# Side-chain chemistry at an antibody–endonuclease interface

The target was an endonuclease, or possibly one domain of it: MPWMQFKPSPVPYVIQHKYKPDFKVSTLQPCGSTKNLLVEVKGYFQEASEASKYIWVREALPPDTELVFIFERPNTACHWLSKRKDGTKQSMAEWAERNGFRWFTLETFKESFPNE

The starting antibody Fv, with VH and VL each numbered sequentially, was: VH: EVKLHQSGAELVNPGASVKISCKAPGYSFSRAKMEWVKQRPGHGLEWIGEINNVRVYINYNEKFKDKATFTADTSSNTAYMQLSSLTSDDSAVYYCAKGILGYWGQGTTVTVSS VL: DIELTQSPSSMYASLGERVTITCKASQDIRDNVNWFQQKPGKSPKTLIYHDKNLYDGVPSRFSGSGSGQDYSLIISSLEFEDMGIYYCLQGASEELTFGGGTKLELK

Here is the predicted structure of the unmutated complex.
Amino acid sequence: MPWMQFKPSPVPYVIQHKYKPDFKVSTLQPCGSTKNLLVEVKGYFQEASEASKYIWVREALPPDTELVFIFERPNTACHWLSKRKDGTKQSMAEWAERNGFRWFTLETFKESFPNE
Amino acid sequence: EVKLHQSGAELVNPGASVKISCKAPGYSFSRAKMEWVKQRPGHGLEWIGEINNVRVYINYNEKFKDKATFTADTSSNTAYMQLSSLTSDDSAVYYCAKGILGYWGQGTTVTVSS
Amino acid sequence: DIELTQSPSSMYASLGERVTITCKASQDIRDNVNWFQQKPGKSPKTLIYHDKNLYDGVPSRFSGSGSGQDYSLIISSLEFEDMGIYYCLQGASEELTFGGGTKLELK
């Protein structure tokens, strides 16, 4: 039979995207852990696709690496989202909490990482 | 690629409960939220809700808040959804997913006998 | 709750045909729409996120368009493997909502 349909699972090959953080901090604590911290400083996301990008970047990170945010104004509304039933929009801080990211203000980051 | 593995098919009696498991790689499990979706035969997809395993954030679709209970076990990298007080309307395929529904489990068929 | 209405609920199309599936939201969702394909017996697969962004590995014949409350998934030239059910999803609110689905069948 000259026609043979090779039909593997249709999972296409995913091309790796590059990601460049604002800062990289290696956390070398006396307690023996070596962790890499990728830090994004944001006032807001320019568009919804940027928010989705950070979720997928996190999924692709090595086990010893974490992506965190520093929000200039954590209560800034996520302008790409719709209003909730109470008339408010999800804030940048609320977005981070919902999606499982650690976030800081510059002040709280300095308190958490005083040698930086 | 993230691979999610769900527990096998369940045949259960009305009024009973069932607990569906969803296992993820350890690094993925602890970093991202898990989402749950229902699909009844001949019906579309319904979002049941989400759980953030690290921060214990849980958000249920209002329709399912009295039906579904999400839990997670970080020692086994396994999320669970328990369905209670089962009726025939609960017969469906249930999926777990991660990454804004970007990675899906294989599905778990629950059949509630009459 | 934000409701999504997909149209049509089912359709027949020929190979090579341009196919358009629509998704109408009950309020402005600001391009927060994803599109999924589900083949029989399989888990859903992401095609498009945030209205116009093609998910990695998805053929370029798929595209999204729209704004506000009105969105479309477009298949520029239908192929045999494109048969299945297509769903839109809104991510603009904290409770995600799927459209009712569109079954695409080959003539």

All structures and binding outcomes described here were computed predictions, unsupported by any affinity measurement.

## The heavy-chain loops

The first variant combined VH Y27F and G99K and was predicted to diminish binding. In the starting design, VH Tyr27 in CDR-H1 rested against the target's Pro63, and the backbone of VH Gly99 in CDR-H3 hydrogen-bonded to the target's Trp56. The variant could not be placed reliably, leaving the roles of the lost hydroxyl and the long, charged lysine unresolved.

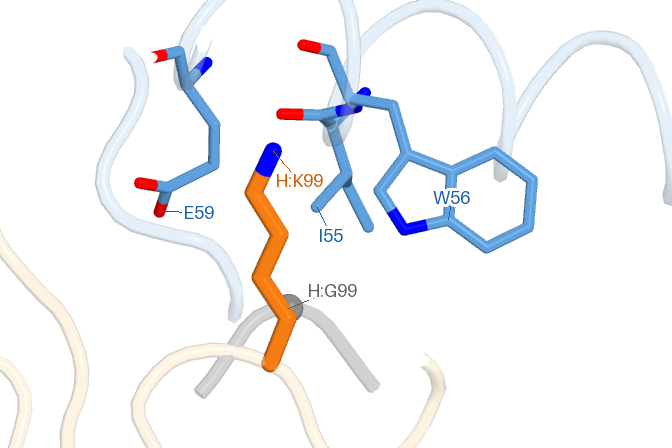
VH G99K overlaid on the earlier pose, with the old side chain gray, the new one orange and the target's Ile55, Trp56 and Glu59 blue. Throughout, dashed lines are the polar contacts of just the one model drawn; the text follows the consensus of the predictions, so the two can differ.

VH E50I, in CDR-H2, was predicted to be severely damaging. VH Glu50 had formed a salt bridge with Arg98, on a target helix, and no dependable pose emerged without it. Isoleucine cannot offset an arginine's charge, so that pairing was probably an important anchor.

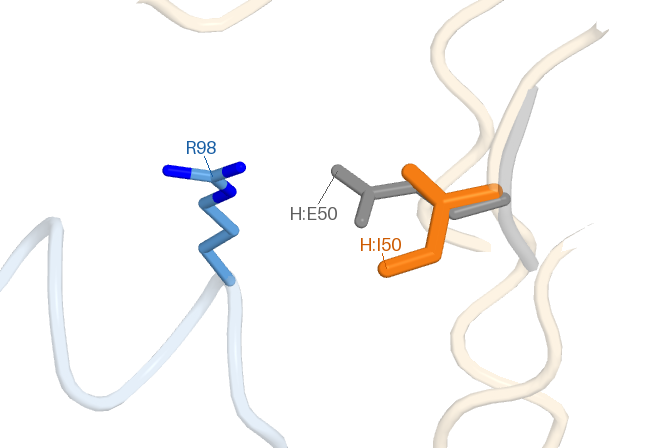
VH E50I overlaid on the earlier pose, beside the target's Arg98.

Taken alone, VH Y27F had a strongly negative predicted effect. Phenylalanine retains the ring that had met the target's Pro63, yet the variant's placement was uncertain. The hydroxyl evidently mattered, although the contacts did not show why. This swap could therefore have explained the first variant's decline without any harm from G99K.

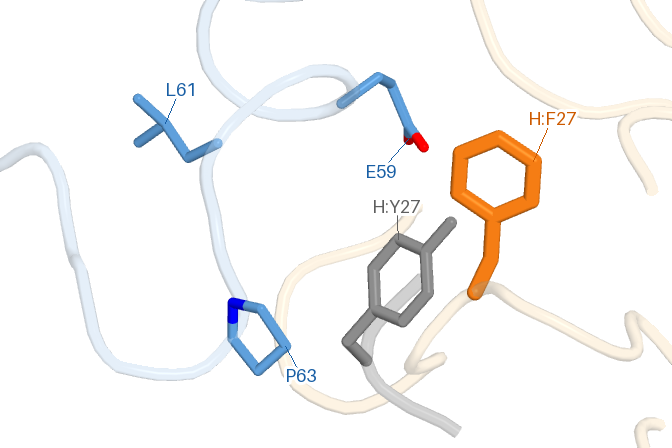
VH Y27F overlaid on the earlier pose, near the target's Glu59, Leu61 and Pro63.

## CDR-L1 and the surroundings of the target's Arg98

VL I29P was predicted to be tolerated, with no clear change, and was not retained. This CDR-L1 isoleucine had only grazed the target's Trp80 and Ser82, and proline made no persistent contact. Small shifts may have cancelled out: VL Arg30 and His50 gained packing on the target's Leu81 and Ser52 respectively, while VL Asn32 lost its hydrogen bond to the target's Trp80 backbone and VL Tyr49 left Ser52.

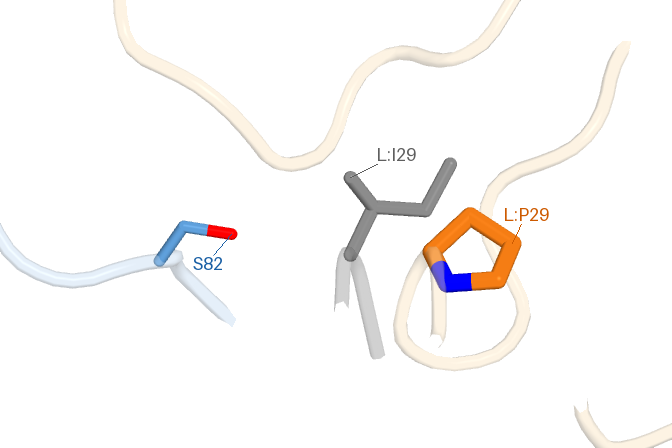
VL I29P beside the target's Ser82.

Together, VH S28N and N52V were predicted to boost binding, and this variant became the working design. VH Ser28 had hydrogen-bonded to the target's Glu59, and VH Asn52 to the backbone of the target's Glu97. The new asparagine merely brushed the target around Pro63, as did the valine from Glu97 to Gly100, and VH Arg55 lost its salt bridge to that same Glu97. These contacts did not explain the gain, but they suggested that the original polar pairings were dispensable.

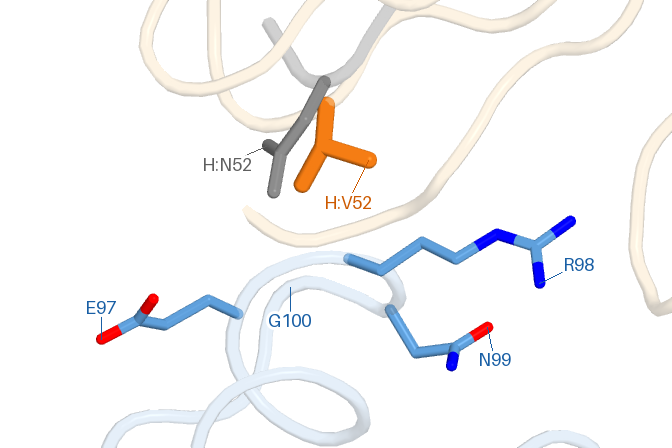
VH N52V alongside the target's Glu97, Arg98, Asn99 and Gly100.

The predicted effect of VL L96Y, in CDR-L3, was neutral. Tyrosine packed against the target's Arg98, which leucine had scarcely reached. Aromatic rings often suit arginine, but the added contact brought no clear benefit, and leucine stayed.

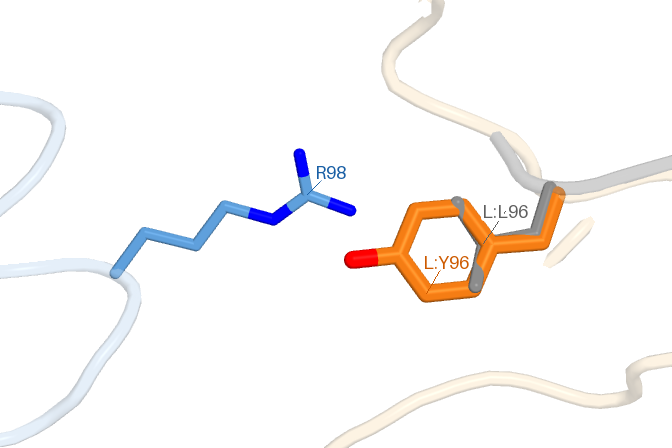
VL L96Y beside the target's Arg98.

A variant carrying VH N28S and V52G was predicted to diminish binding sharply. Both outgoing residues had touched the target only lightly, yet no reliable pose remained. Since serine at VH 28 had been compatible with a pose in the starting design, suspicion fell on glycine, which may have loosened CDR-H2 or left a gap, although it was not tested alone.

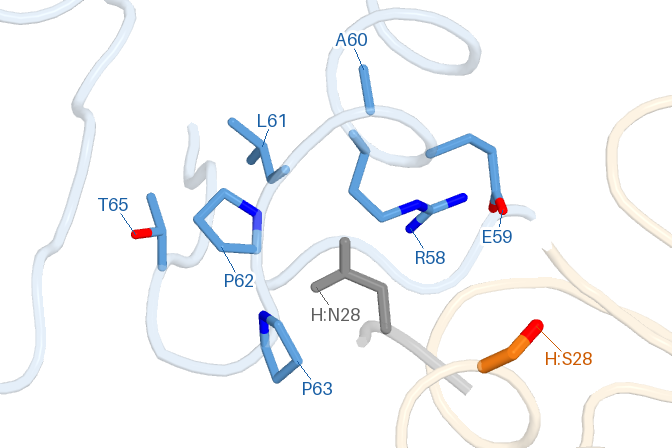
VH N28S near the target's Arg58 to Pro63 and Thr65.

VH Y57V with VL D28L was predicted to be tolerated, leaving the working design unchanged. Valine gave up the tyrosine's packing on the target's Arg98 for a glancing contact, while leucine, like aspartate, only skimmed the target's Ser82. VL Arg30 also lost its packing on the target's Trp80, and VL Glu94 lost its salt bridge to the target's Arg84 and its packing on Arg98. None of these contacts appeared decisive in this setting.

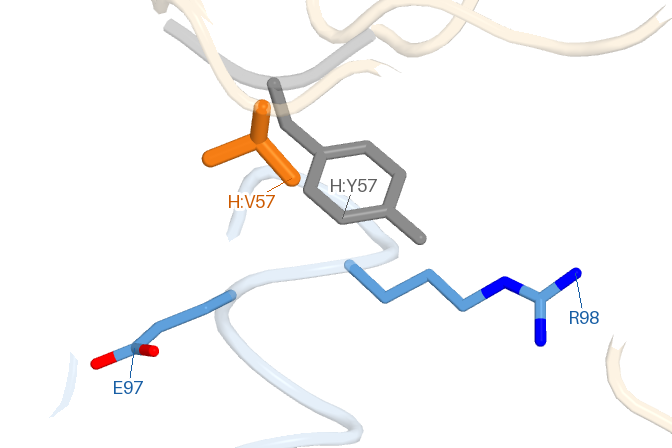
VH Y57V near the target's Glu97 and Arg98.

## CDR-H3, CDR-L3 and their neighbours

The pair VH G99A and VL S93G was predicted to be advantageous, and both swaps were carried forward. Alanine lost the backbone hydrogen bond that glycine had made to the target's Trp56. The new VL glycine lay loosely by the target's Ser82 and Arg98, the latter of which serine had also brushed. VH Val52 gained packing on the target's Asn99, whereas VL Glu94 lost its salt bridge to the target's Arg84 and its packing on Arg98. Altered loop flexibility might have helped, but neither swap could be credited separately.

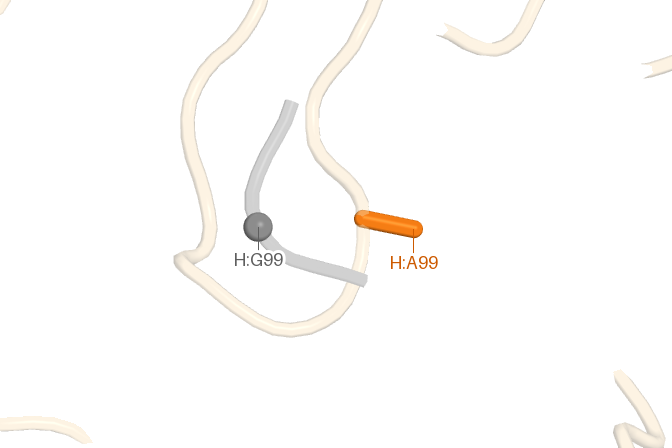
VH G99A, with the old binder overlaid on the new pose and no target residue near enough to draw.

For VH K33W, the predicted effect was strongly negative. This CDR-H1 lysine had hydrogen-bonded to the target's Asn99 while lying close to the like-charged Arg98. Tryptophan removed that charge, but the variant could not be positioned with confidence. The bulky ring probably fitted poorly where a slender hydrogen-bond donor had served.

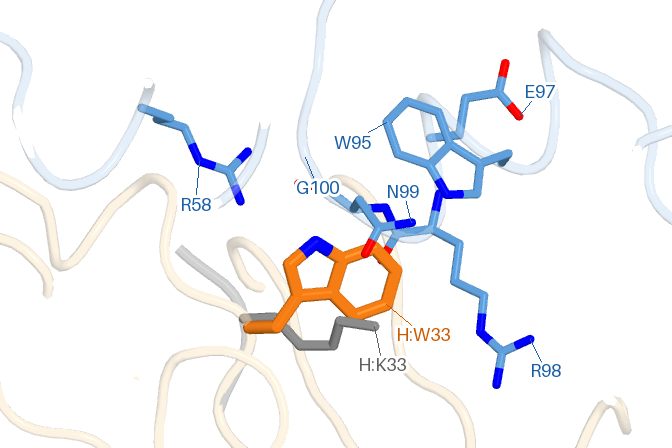
VH K33W overlaid on the earlier pose, among the target's Arg58, Trp95 and Glu97 to Gly100.

VH Y103D combined with VL E94D was predicted to be highly damaging. The slight contact of VH Tyr103 with the target's Glu59 vanished, while VL Asp94 preserved the glutamate's packing on the target's Arg84 and its backbone hydrogen bond to Arg98. VH Lys33 and VL Tyr49 gained packing, but VH Tyr27 left the target's Pro63. Placing an acid near the target's Glu59 may have been unfavorable, though the contacts gave no clear explanation for so large a loss.

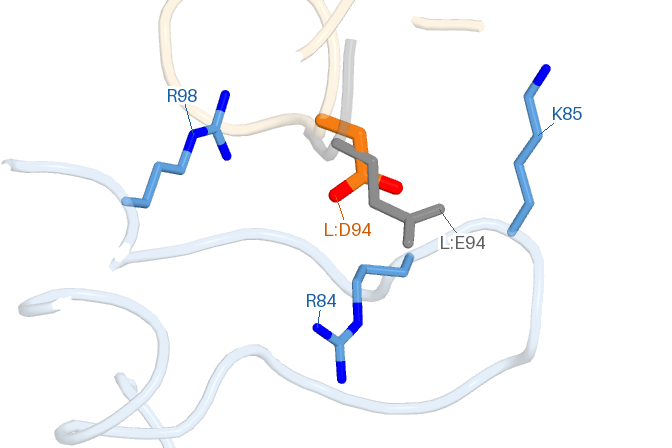
VL E94D with the target's Arg84, Lys85 and Arg98.

Paired instead with VH L101I, VL E94D was again predicted to diminish binding greatly. Isoleucine reached the target's Trp56, whereas leucine had made no lasting contact. Aspartate exchanged the glutamate's contacts for a salt bridge to the target's Arg98, and VL Asp56 gained a hydrogen bond to the target's His17. However, VH Val52 and Ile100 lost packing on the target's Gly100 and Ile55 respectively. The shorter acid was common to both declines, which implicated it without isolating it.

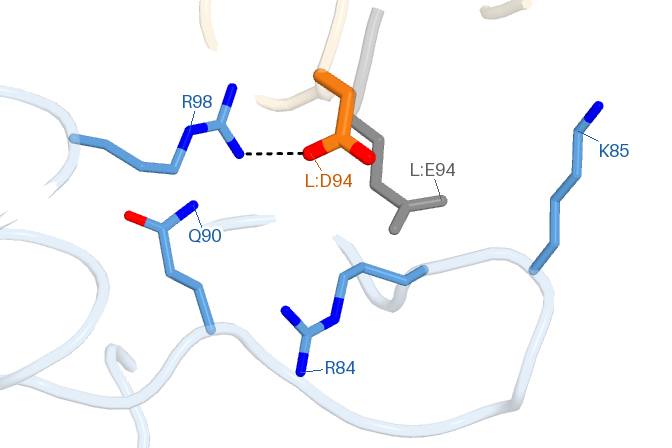
VL E94D with the target's Arg84, Lys85, Gln90 and Arg98.

VH K98Y and Y103S together had a negative predicted effect. The salt bridge from VH Lys98 to the target's Glu59 gave way to tyrosine packing, and serine lost the faint contact of VH Tyr103 with the same glutamate. A neutral ring was plausibly a poorer partner for a carboxylate, although the serine may have contributed.

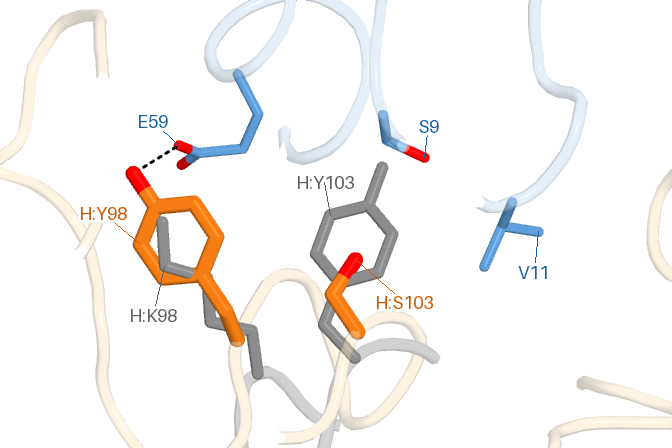
VH K98Y and Y103S with the target's Ser9, Val11 and Glu59.

## The target's Trp80 loop and the flanking contacts

VL R30Y was predicted to be advantageous and entered the working design. The CDR-L1 arginine had packed on the target's Trp80 but sat near the positively charged Lys89. Tyrosine spread across the target's Trp80, Leu81 and Ser82 and hydrogen-bonded to Lys89, apparently turning repulsion into attraction. Elsewhere, VH Glu50 gained packing on the target's Arg98, the VL Gly93 backbone bonded to that arginine, and VL Glu94 bonded to the target's Lys85 backbone, while VH Val52 lost its packing on the target's Asn99.

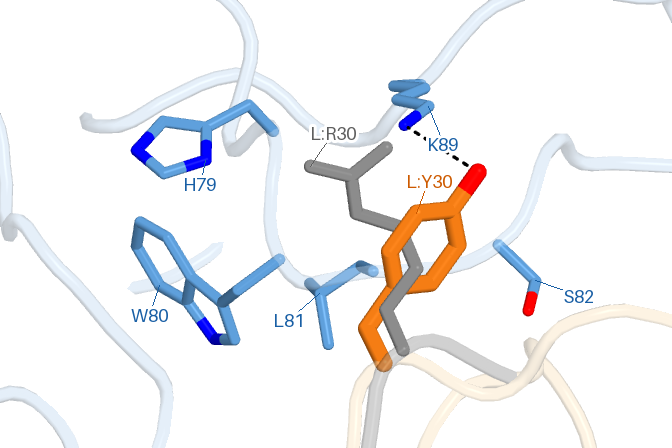
VL R30Y beside the target's His79, Trp80, Leu81, Ser82 and Lys89.

VH Y57G with VL D56E was predicted to leave binding essentially unchanged and was set aside. Glycine abandoned the tyrosine's packing on the target's Glu97 and Arg98, and glutamate only skirted the target's Tyr13 to Ile15, where aspartate had packed on Val14. CDR-H1 rearranged as well: VH Tyr27 and Asn28 lost contacts, and VH Arg31 traded a salt bridge with the target's Glu66 for packing on Arg58 and hydrogen bonds to the Pro62 and Thr65 backbones. Once more, the ring at VH 57 seemed expendable.

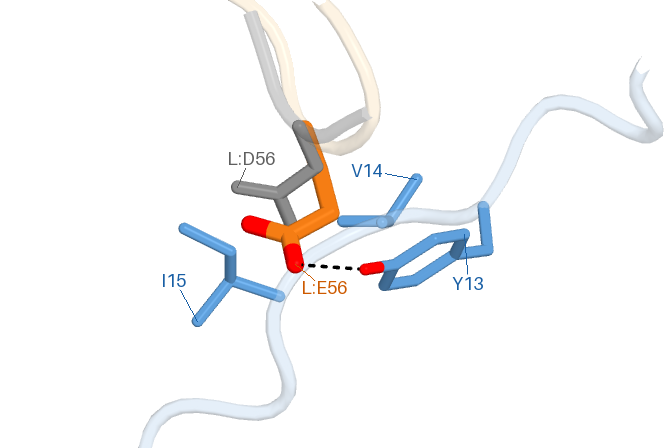
VL D56E, with the old binder overlaid on the new pose, near the target's Tyr13, Val14 and Ile15.

The predicted effect of VH I100L with VL N53D was positive, and both joined the working design. Leucine did not sustain the isoleucine's packing on the target's Ser52 and Ile55, and neither asparagine nor aspartate at VL 53 touched the target consistently. The contacts thus offered no explanation for the gain.

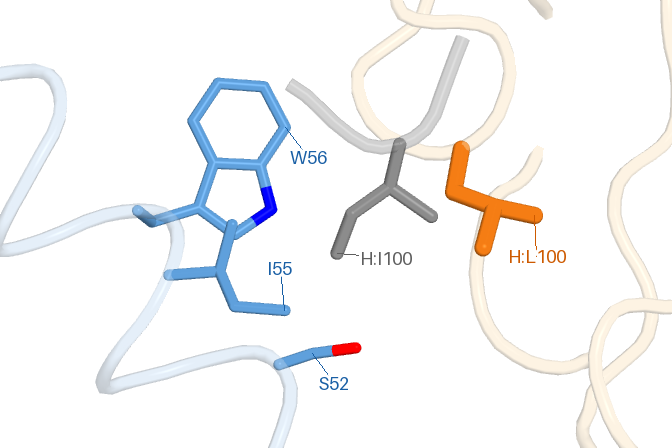
VH I100L near the target's Ser52, Ile55 and Trp56.

VL A92S, in CDR-L3, was predicted to be tolerated but no better, so alanine remained. Serine kept the backbone-to-backbone hydrogen bond with the target's Ser82 and added bonds to that residue's backbone and side chain. These may have done little more than replace bonds to water.

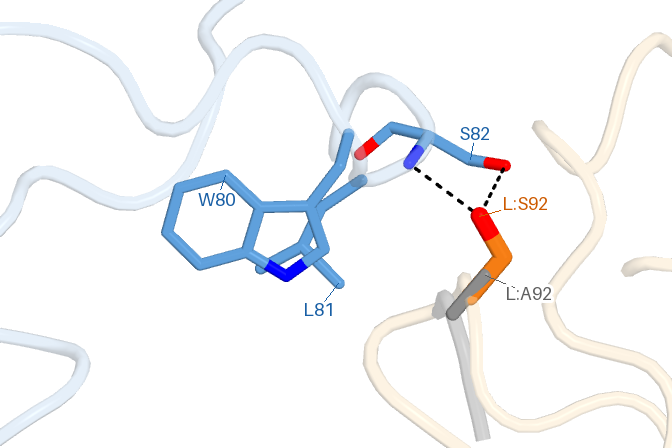
VL A92S beside the target's Trp80, Leu81 and Ser82.

Combining VH K33R with VL Y30V was predicted to be severely damaging. Arginine kept the hydrogen bond to the target's Asn99 but now pressed against the like-charged Arg98, on which VH Glu50 no longer packed. Valine still touched the target's Trp80 but lost the tyrosine's packing on Leu81 and its bond to Lys89. Either crowded positive charge or poorer loop coverage could have been responsible.

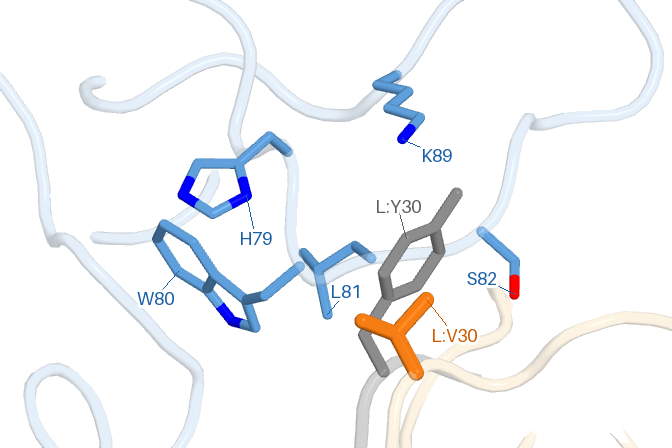
VL Y30V beside the target's His79, Trp80, Leu81, Ser82 and Lys89.

## The interface as a whole

The best design carried VH S28N, N52V, G99A and I100L with VL R30Y, N53D and S93G. It was predicted to bind far better than the starting design, with moderate confidence in the modelled interface.

Its sequence was: VH: EVKLHQSGAELVNPGASVKISCKAPGYNFSRAKMEWVKQRPGHGLEWIGEIVNVRVYINYNEKFKDKATFTADTSSNTAYMQLSSLTSDDSAVYYCAKALLGYWGQGTTVTVSS VL: DIELTQSPSSMYASLGERVTITCKASQDIYDNVNWFQQKPGKSPKTLIYHDKDLYDGVPSRFSGSGSGQDYSLIISSLEFEDMGIYYCLQGAGEELTFGGGTKLELK

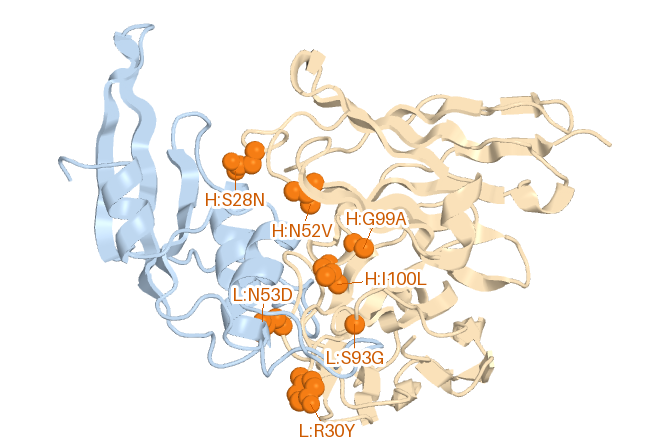
The final complex, with the target pale blue, the binder pale orange and side chains that differ from the start as orange spheres.

Around the target's Arg98 and Asn99, the predictions favored an acid at VH 50 to pair with the arginine and a slender donor, lysine, at VH 33 to reach the asparagine. VH Val52 packed on the target's Gly100, and the backbones of VL Gly93 and Glu94 bonded to the target's Arg98. Toward the target's Glu59 and Pro63, they favored a positive charge at VH 98 and tyrosine, hydroxyl included, at VH 27. The target's Trp80 loop was best matched by tyrosine at VL 30, which offered a broad ring and an uncharged partner for Lys89, supported by hydrogen bonds from VL Asp28, Asn32 and Ala92.

The predictions argued most directly against isoleucine at VH 50, tryptophan at VH 33, phenylalanine at VH 27 and a positive charge at VL 30. On weaker evidence from paired swaps, they also discouraged glycine at VH 52, aspartate at VL 94, arginine at VH 33, valine at VL 30, and the loss of VH Lys98 or Tyr103. Extra contacts at VL 92 and VL 96 brought no clear predicted gain, so matching charge and shape at the central positions appeared to matter more than adding contacts.